# Mutating a nanobody against NirD

The nanobody in this study covers a patch of strands and neighboring loops on NirD, the small subunit of a bacterial nitrite reductase. The strands present several hydrophobic side chains, bordered by polar and charged residues.

Target sequence: MEARSARACWETDVDSPADGRSIDLGTVDAIPVGEGRAYRVGGKTVAVFRPRDGRLYALDNRCPHRAGSLADGIVGGGAVICPLHGWKFELASGRCLNESARVRSYPVVLMDGRMILLLEGEA

Starting nanobody: QVQLVESGGGLVQAGGTLKLSCAASGSTFRLSPMAWYRQAPGKQRELVASILRDGTTRYADSVKGRFTISKDNAENTLYLRMNSLKPEDTAVYYCKAYLAYGNRAFEYWGQGTQVTVSS

Predicted structure:
Amino acid sequence: MEARSARACWETDVDSPADGRSIDLGTVDAIPVGEGRAYRVGGKTVAVFRPRDGRLYALDNRCPHRAGSLADGIVGGGAVICPLHGWKFELASGRCLNESARVRSYPVVLMDGRMILLLEGEA
Amino acid sequence: QVQLVESGGGLVQAGGTLKLSCAASGSTFRLSPMAWYRQAPGKQRELVASILRDGTTRYADSVKGRFTISKDNAENTLYLRMNSLKPEDTAVYYCKAYLAYGNRAFEYWGQGTQVTVSS
Repeated sequence: MEARSARACWETDVDSPADGRSIDLGTVDAIPVGEGRAYRVGGKTVAVFRPRDGRLYALDNRCPHRAGSLADGIVGGGAVICPLHGWKFELASGRCLNESARVRSYPVVLMDGRMILLLEGEA
Repeated sequence: QVQLVESGGGLVQAGGTLKLSCAASGSTFRLSPMAWYRQAPGKQRELVASILRDGTTRYADSVKGRFTISKDNAENTLYLRMNSLKPEDTAVYYCKAYLAYGNRAFEYWGQGTQVTVSS
């Protein structure tokens, strides 16, 4: 059994409400400009990206080809390139630009210097 | 669409207490985050307090210990209890809420309620 909480060395562990719609991920300064960071939220991992354009983007961290961490990918041109197989995902939509694939994208807002992830709840 | 309507503002003497309400209508979904902002004459609008769905709150340093944000999820109503009011708390107070739908966030503001604290 993988002990999910013991893996904090590769992602920031934040509040994980039972079915919350907003999660405070901490200060935006935790993500260097041009990079992404993985956040474990509610049993999934979300990659949050801070590209040079000053906006924040959030995608599911898991590349569909089973192993890639998108947070570790190369960010540029409004996209992130998965480090394993070179799949390129548009940050605004999660659409893969060079394959027929998609990752889920999430709204993330900046409130008083803090990143608030907005998770869509199930009815 | 969502509408936010603030109430509970008014004139109060320094040291007094007010409770602001923000009723949300037109949505069957849960709004989060929600927040109170204020704008004093000649100043920029500033965050006063915020609340997340799990109840996590944050406060501006200038109001910590005096103001309390809370939300009644069953009534979809946001509150701000303001104790130990000071003349510098005089401002129009605005309710703000986000609604996530798909990969987009929709931002909603109320029209504001005036709070005036006399010395």

Every structure here is a model, and each gain, loss or unchanged result is computed rather than measured. Residues are numbered sequentially along each chain, without an antibody numbering scheme. Mutations are always in the binder, mostly in its three binding loops, CDR1 to CDR3, and each step is compared with the best design so far.

## Step 1: S to Y at position 32

This CDR1 mutation is computed to be neutral. Binder S32 hydrogen-bonds to target S22, whereas tyrosine only grazes target S22 and L118. Binder L52 gains packing against target I116, which may offset the lost bond. The starting design is retained.

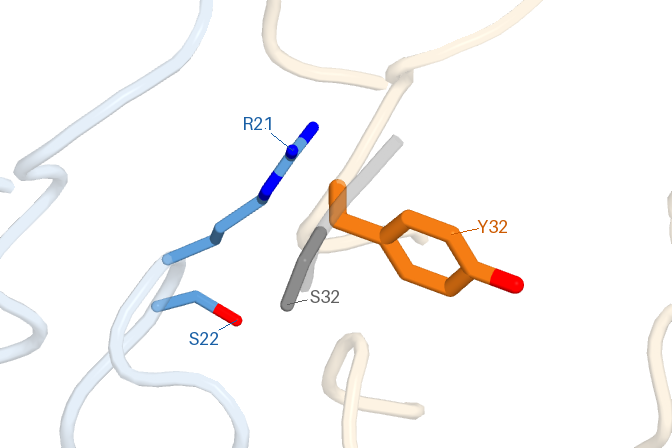
S to Y at position 32 near target R21 and S22, with the old side chain gray, the new one orange and target residues blue. Throughout, dashed lines are the polar contacts of just the one model drawn; only those that persist from model to model count as bonds in the text.

## Step 2: S to E at position 50, L to I at 52, R to Y at 58, Y to N at 98

With these four mutations, the nanobody is predicted to bind far worse, and no reliable complex emerges. Before the change, CDR2 residue L52 rests on target S22, I23 and D24, R58 lies against target R114, and S50 brushes target M111. In CDR3, Y98 covers target V109 and M111. Losing that aromatic cover could be costly, but no single mutation can be blamed.

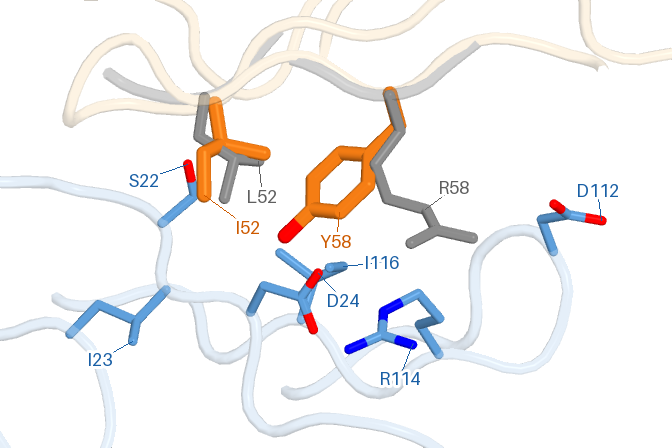
L to I at position 52 and R to Y at 58, overlaid on the earlier pose near target S22, I23, D24 and R114.

## Step 3: D to S at position 54

Predicted binding is essentially unchanged by this CDR2 mutation. The aspartate has no stable partner, while serine touches target P17, and binder R53 shifts its packing from target G20 to D19. These small rearrangements bring no advantage, so D54 stays.

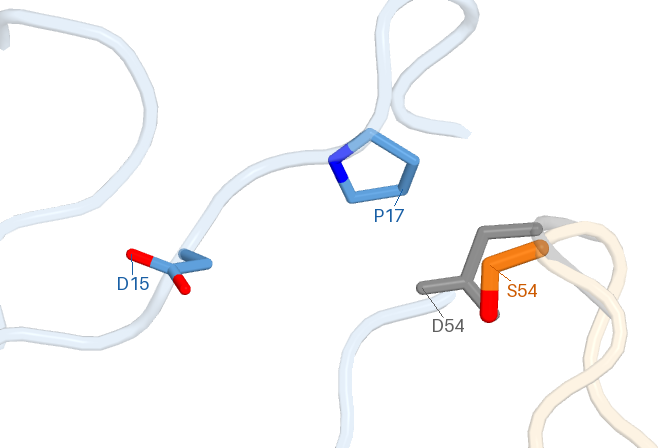
D to S at position 54 beside target D15 and P17.

## Step 4: A to V at position 105

This CDR3 mutation is computed to be strongly unfavorable. The alanine sits just within reach of target P107, V109 and L118, and with valine the binder has no dependable placement. Although a larger hydrophobic group might seem suited to such neighbors, the branched side chain may crowd them or distort the loop.

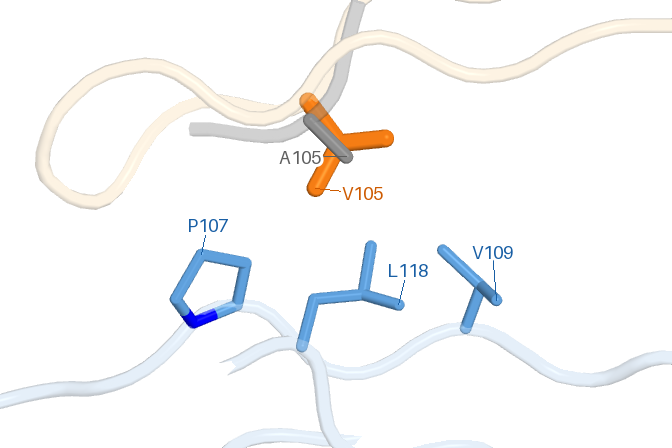
A to V at position 105 with target P107, V109 and L118.

## Step 5: L to S at position 52, Y to R at 98

The pair is predicted to bind much worse, leaving the complex poorly defined. Serine offers less surface than binder L52 presents to target S22 through D24, and arginine would bring a charge to hydrophobic target V109 and M111. Either could explain the loss.

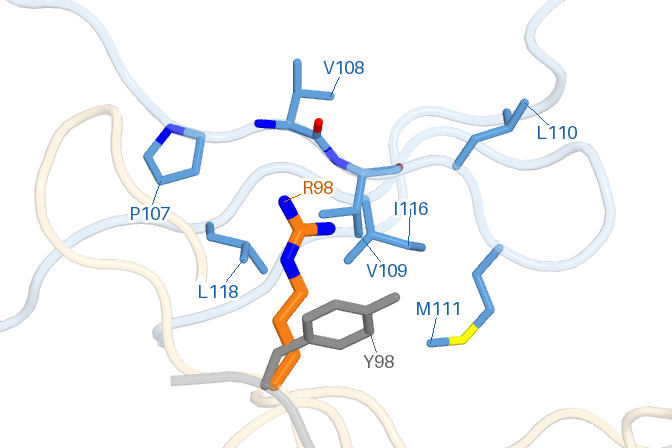
Y to R at position 98, overlaid on the earlier pose near target V109, M111, I116 and L118.

## Step 6: R to F at position 30, L to I at 52, R to S at 58, Y to R at 98

This combination across all three loops is computed to be highly unfavorable, with no trustworthy binding arrangement. Binder R30 only skims target E122, but L52, R58 and Y98 all pack against the target. Replacing them together probably disturbs too much of the interface.

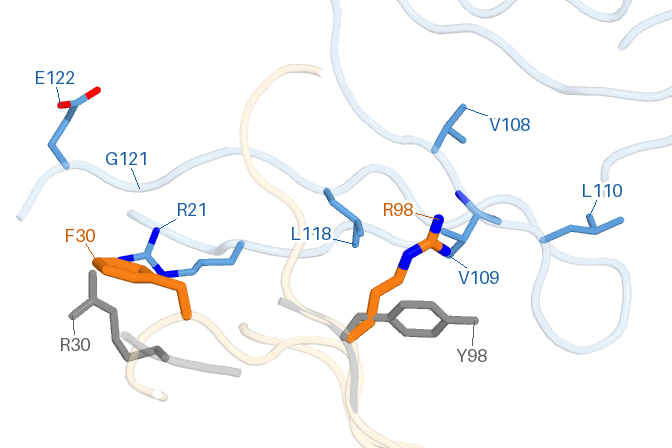
Y to R at position 98 and R to F at 30, overlaid on the earlier pose near target R21, V109, L118 and E122.

## Step 7: P to F at position 33, L to I at 52

Predicted binding is far worse for these two mutations, and the model cannot place the binder with confidence. P33, in CDR1, nestles against target M111 and I116, where phenylalanine may not fit. Isoleucine also reshapes the side chain facing target S22 through D24, so the cause remains ambiguous.

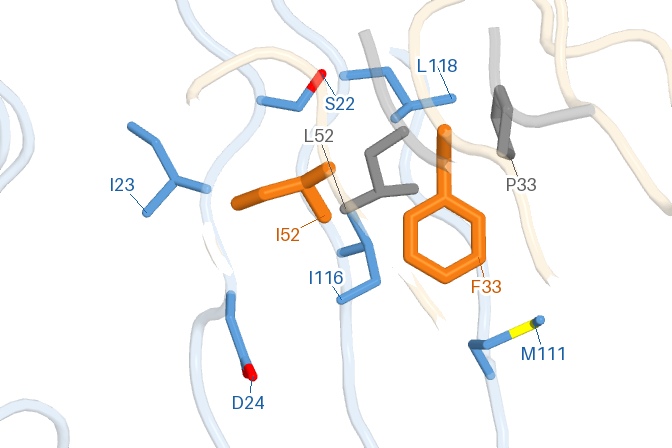
P to F at position 33 and L to I at 52 near target S22, D24, M111 and I116.

## Step 8: S to Y at position 50, R to H at 53

Together, these CDR2 mutations are computed to make little difference. Tyrosine turns a glancing contact with target M111 into packing and hydrogen-bonds to target D24. Histidine keeps the contacts with target G20 and R21, removes the like-charge pairing with R21 and bonds to the backbone of target S22.

However, binder S32 loses its bond to target S22, and binder P33 trades target I116 for L118. Gains and losses apparently cancel, and the starting design remains the best so far.

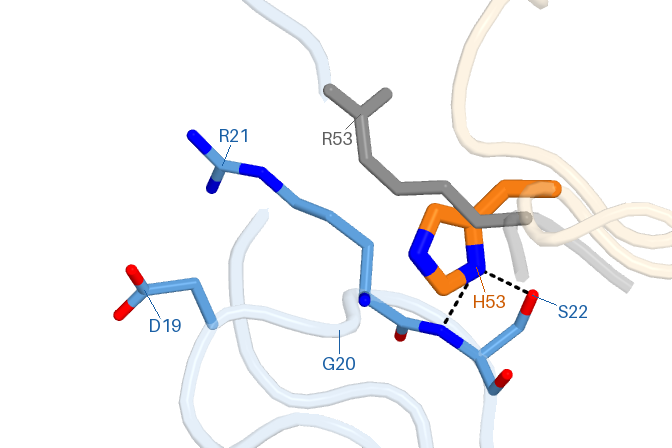
R to H at position 53 beside target G20, R21 and S22.

## Step 9: P to R at position 33, R to K at 104

This variant is predicted to bind much worse and yields no credible complex. The CDR3 mutation preserves the charge of a residue that scarcely reaches target P107. The likelier problem is position 33, where a long, charged side chain would face target M111 and I116, though the two effects are not separated.

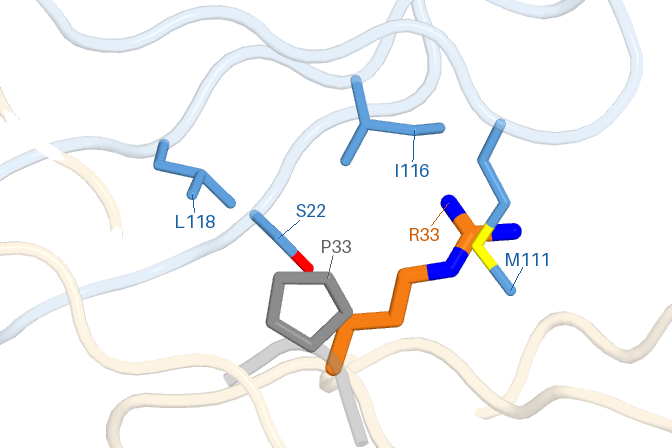
P to R at position 33 with target S22, M111, I116 and L118.

## Step 10: S to T at position 50

The computed effect of this CDR2 mutation is neutral. Threonine's extra methyl group firms up the slight contact with target M111, but an added contact need not improve a design. Serine is kept.

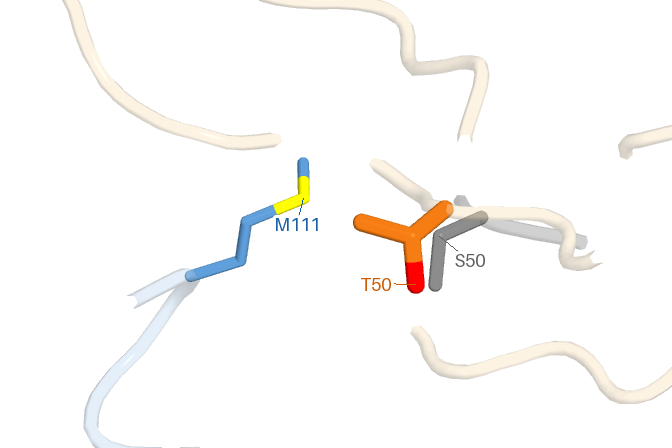
S to T at position 50 next to target M111.

## Step 11: P to Y at position 33

On its own, this CDR1 mutation is computed to be very unfavorable. Proline's packing on target M111 and I116 gives way to a complex with no reliable geometry. Along with the phenylalanine and arginine variants, this suggests that position 33 has little room for a large side chain.

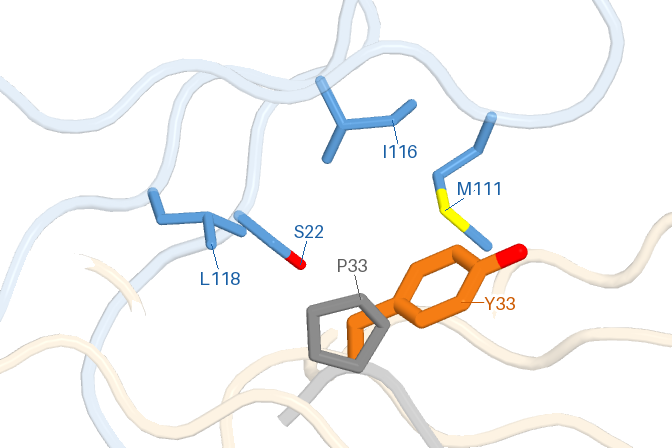
P to Y at position 33 with target S22, M111, I116 and L118.

## Step 12: S to K at position 32

The lysine variant is predicted to bind far worse. The serine's hydrogen bond to target S22 is removed, and no convincing pose is found. Tyrosine gave up the same bond without penalty, so neither that loss nor bulk alone explains the result. Positive charge near target R21 is a plausible cause.

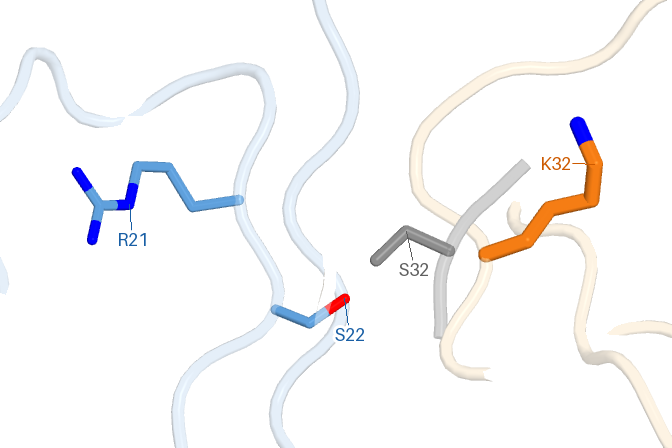
S to K at position 32 near target R21 and S22.

## Step 13: R to Q at position 58

This CDR2 mutation is computed to be unfavorable. Glutamine removes the like-charge pairing with target R114, still packs against it and adds a hydrogen bond to target D24. Binder L52 and R53 also gain contacts, with target I116 and D19 respectively. The contacts do not explain the decline, and R58 stays.

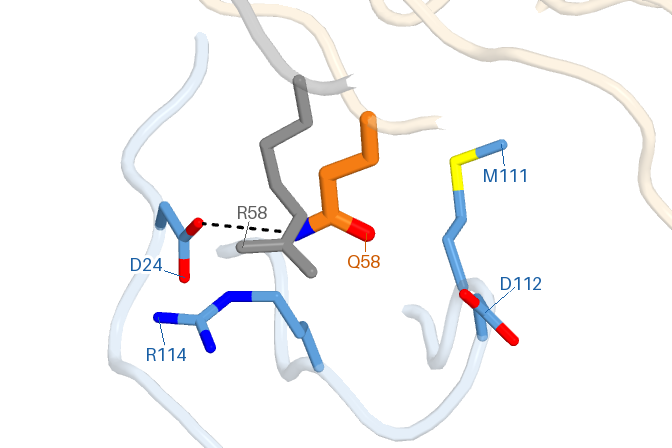
Mutation of R to Q at position 58 among target D24, M111, D112 and R114.

## Step 14: D to S at position 54, T to S at 56, R to T at 58, Y to R at 101

The resulting design is predicted to bind worse, although binder L52 gains packing on target I116. Positions 54 and 56 in CDR2 and 101 in CDR3 have no stable target contact before or after. The shorter T58 no longer reaches target R114, making it a reasonable but unproven suspect.

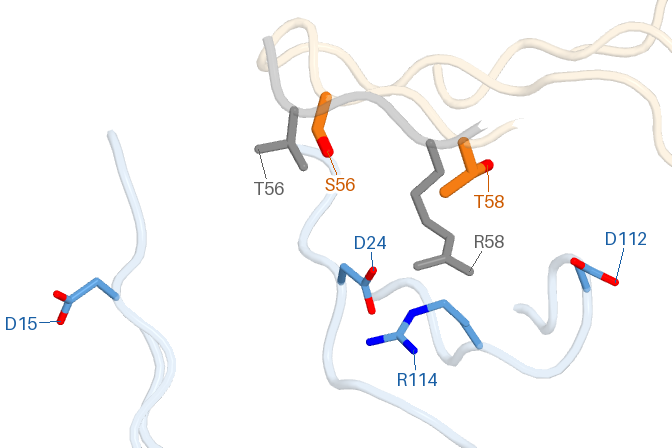
R to T at position 58 and T to S at 56 near target D15, D24, D112 and R114.

## Step 15: L to N at position 31, R to S at 53, Y to R at 101, R to K at 104

This set of mutations across all three loops is computed to be favorable and becomes the best design so far. Binder R53 had placed its positive charge near target R21. Serine removes that pairing and hydrogen-bonds to target S22, with the backbones of both residues taking part. Binder N31 touches target G20, where leucine had no steady contact, while R101 and K104 only brush target E120 and P107, respectively.

Binder S32 loses its bond to target S22, but P33 gains packing on target L118, and L52 on target I116. The hydrogen bonding at position 53 is an appealing explanation, though credit belongs to the set. All four mutations are carried forward.

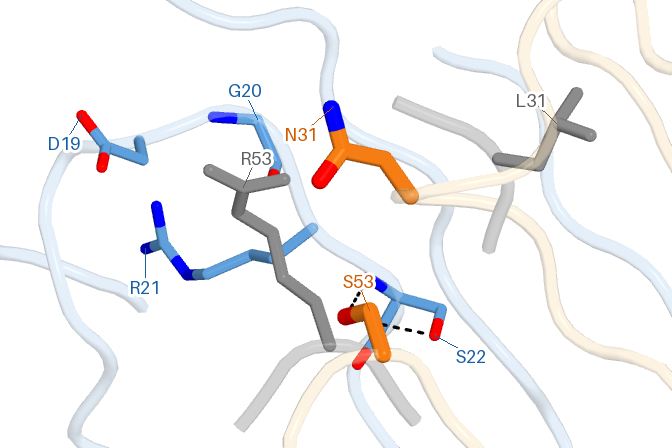
R to S at position 53 and L to N at 31 beside target D19, G20, R21 and S22.

## Step 16: T to N at position 28, P to A at 33

With this CDR1 pair, the nanobody is predicted to bind better, and both mutations are kept. Position 28 has no lasting target contact in either form. Binder P33 had by now packed against target S22, M111, I116 and L118, whereas alanine only lightly touches S22, I116 and L118.

Meanwhile, the backbone of binder S32 bonds to target S22, and binder Y98 gains packing on target L118. A smaller, less constrained residue may let its neighbors settle, although a contribution from N28 cannot be excluded.

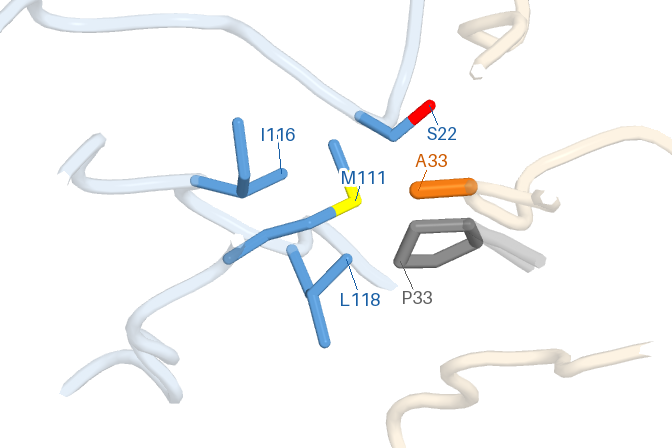
P to A at position 33 with target S22, M111, I116 and L118.

## Step 17: L to F at position 52, L to V at 99, R to G at 101, A to N at 105

These four mutations are computed to be strongly unfavorable, leaving no well-defined complex, and are discarded. Phenylalanine may crowd the site that binder L52 occupies against target S22, D24 and I116. The three CDR3 residues had only faint contacts, around target P107, V109, L118 and E120. Still, position 105 is again enlarged, as in step 4, so several explanations remain open.

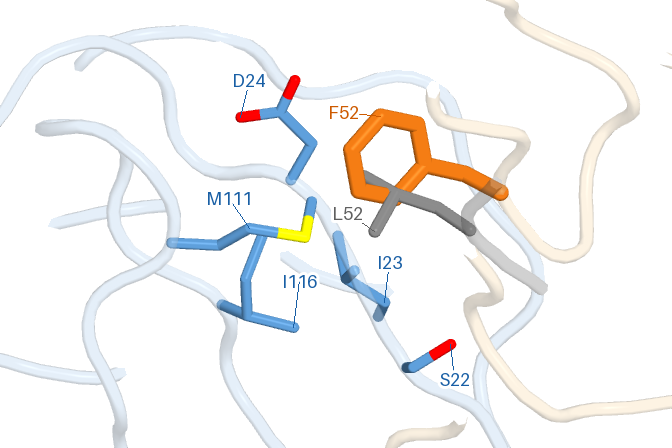
L to F at position 52 near target S22, D24, M111 and I116.

## Step 18: G to N at position 102

This CDR3 mutation is predicted to improve binding and is kept. Glycine and asparagine both bond to target E120 through their backbone, so the differences lie nearby. Binder A100 gains packing on target P107. Binder N103 gives up its bond to the backbone of target A92 and its packing on target S105, but now bonds to the S105 backbone and, through its own backbone, to target E120. Asparagine may therefore help by favoring a better-fitting loop shape.

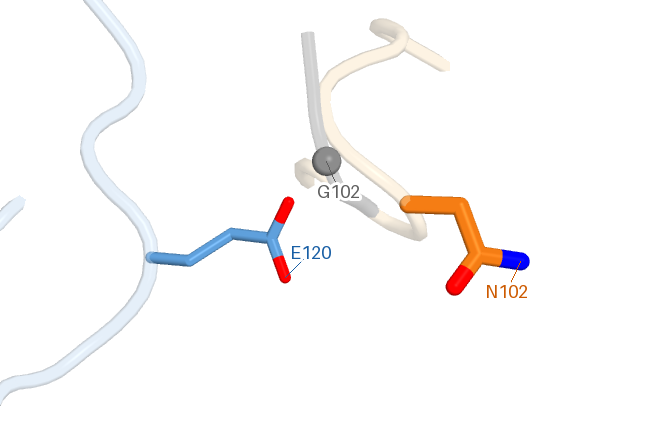
G to N at position 102 beside target E120.

## The resulting design

The best design overall combines the mutations from steps 15, 16 and 18. It is predicted to bind far better than the starting nanobody, and its interface is modelled with confidence.

Final nanobody: QVQLVESGGGLVQAGGTLKLSCAASGSNFRNSAMAWYRQAPGKQRELVASILSDGTTRYADSVKGRFTISKDNAENTLYLRMNSLKPEDTAVYYCKAYLARNNKAFEYWGQGTQVTVSS

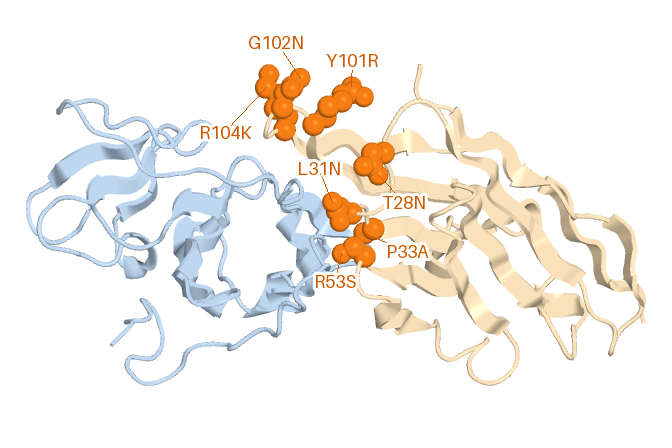
The final complex, with the target pale blue, the binder pale orange and side chains that differ from the start shown as orange spheres.

## What this target wants from a binder

The predictions favor hydrophobic cover in the center, with binder Y98 on target V109, M111 and L118, A100 on target P107 and L118, and L52 on target D24 and I116. Every variant replacing L52 or Y98 is computed to be far worse, though neither is mutated alone.

At the edges, the models favor small or uncharged polar residues. Binder S53 and the S32 backbone hydrogen-bond to target S22, with N31 against target R21. Binder N102 and N103 hold target E120 through their backbones, and N103 also bonds to target S105. Arginine remains preferred at position 58 despite neighboring target R114, and framework residue L47 rests on target D112.

The predictions argue for keeping positions 33 and 105 small, with alanine at both, and for avoiding lysine at 32. Positions 50 and 54 tolerate some change without computed benefit. Overall, they favor compact residues and well-placed backbone hydrogen bonds around the hydrophobic center over added bulk.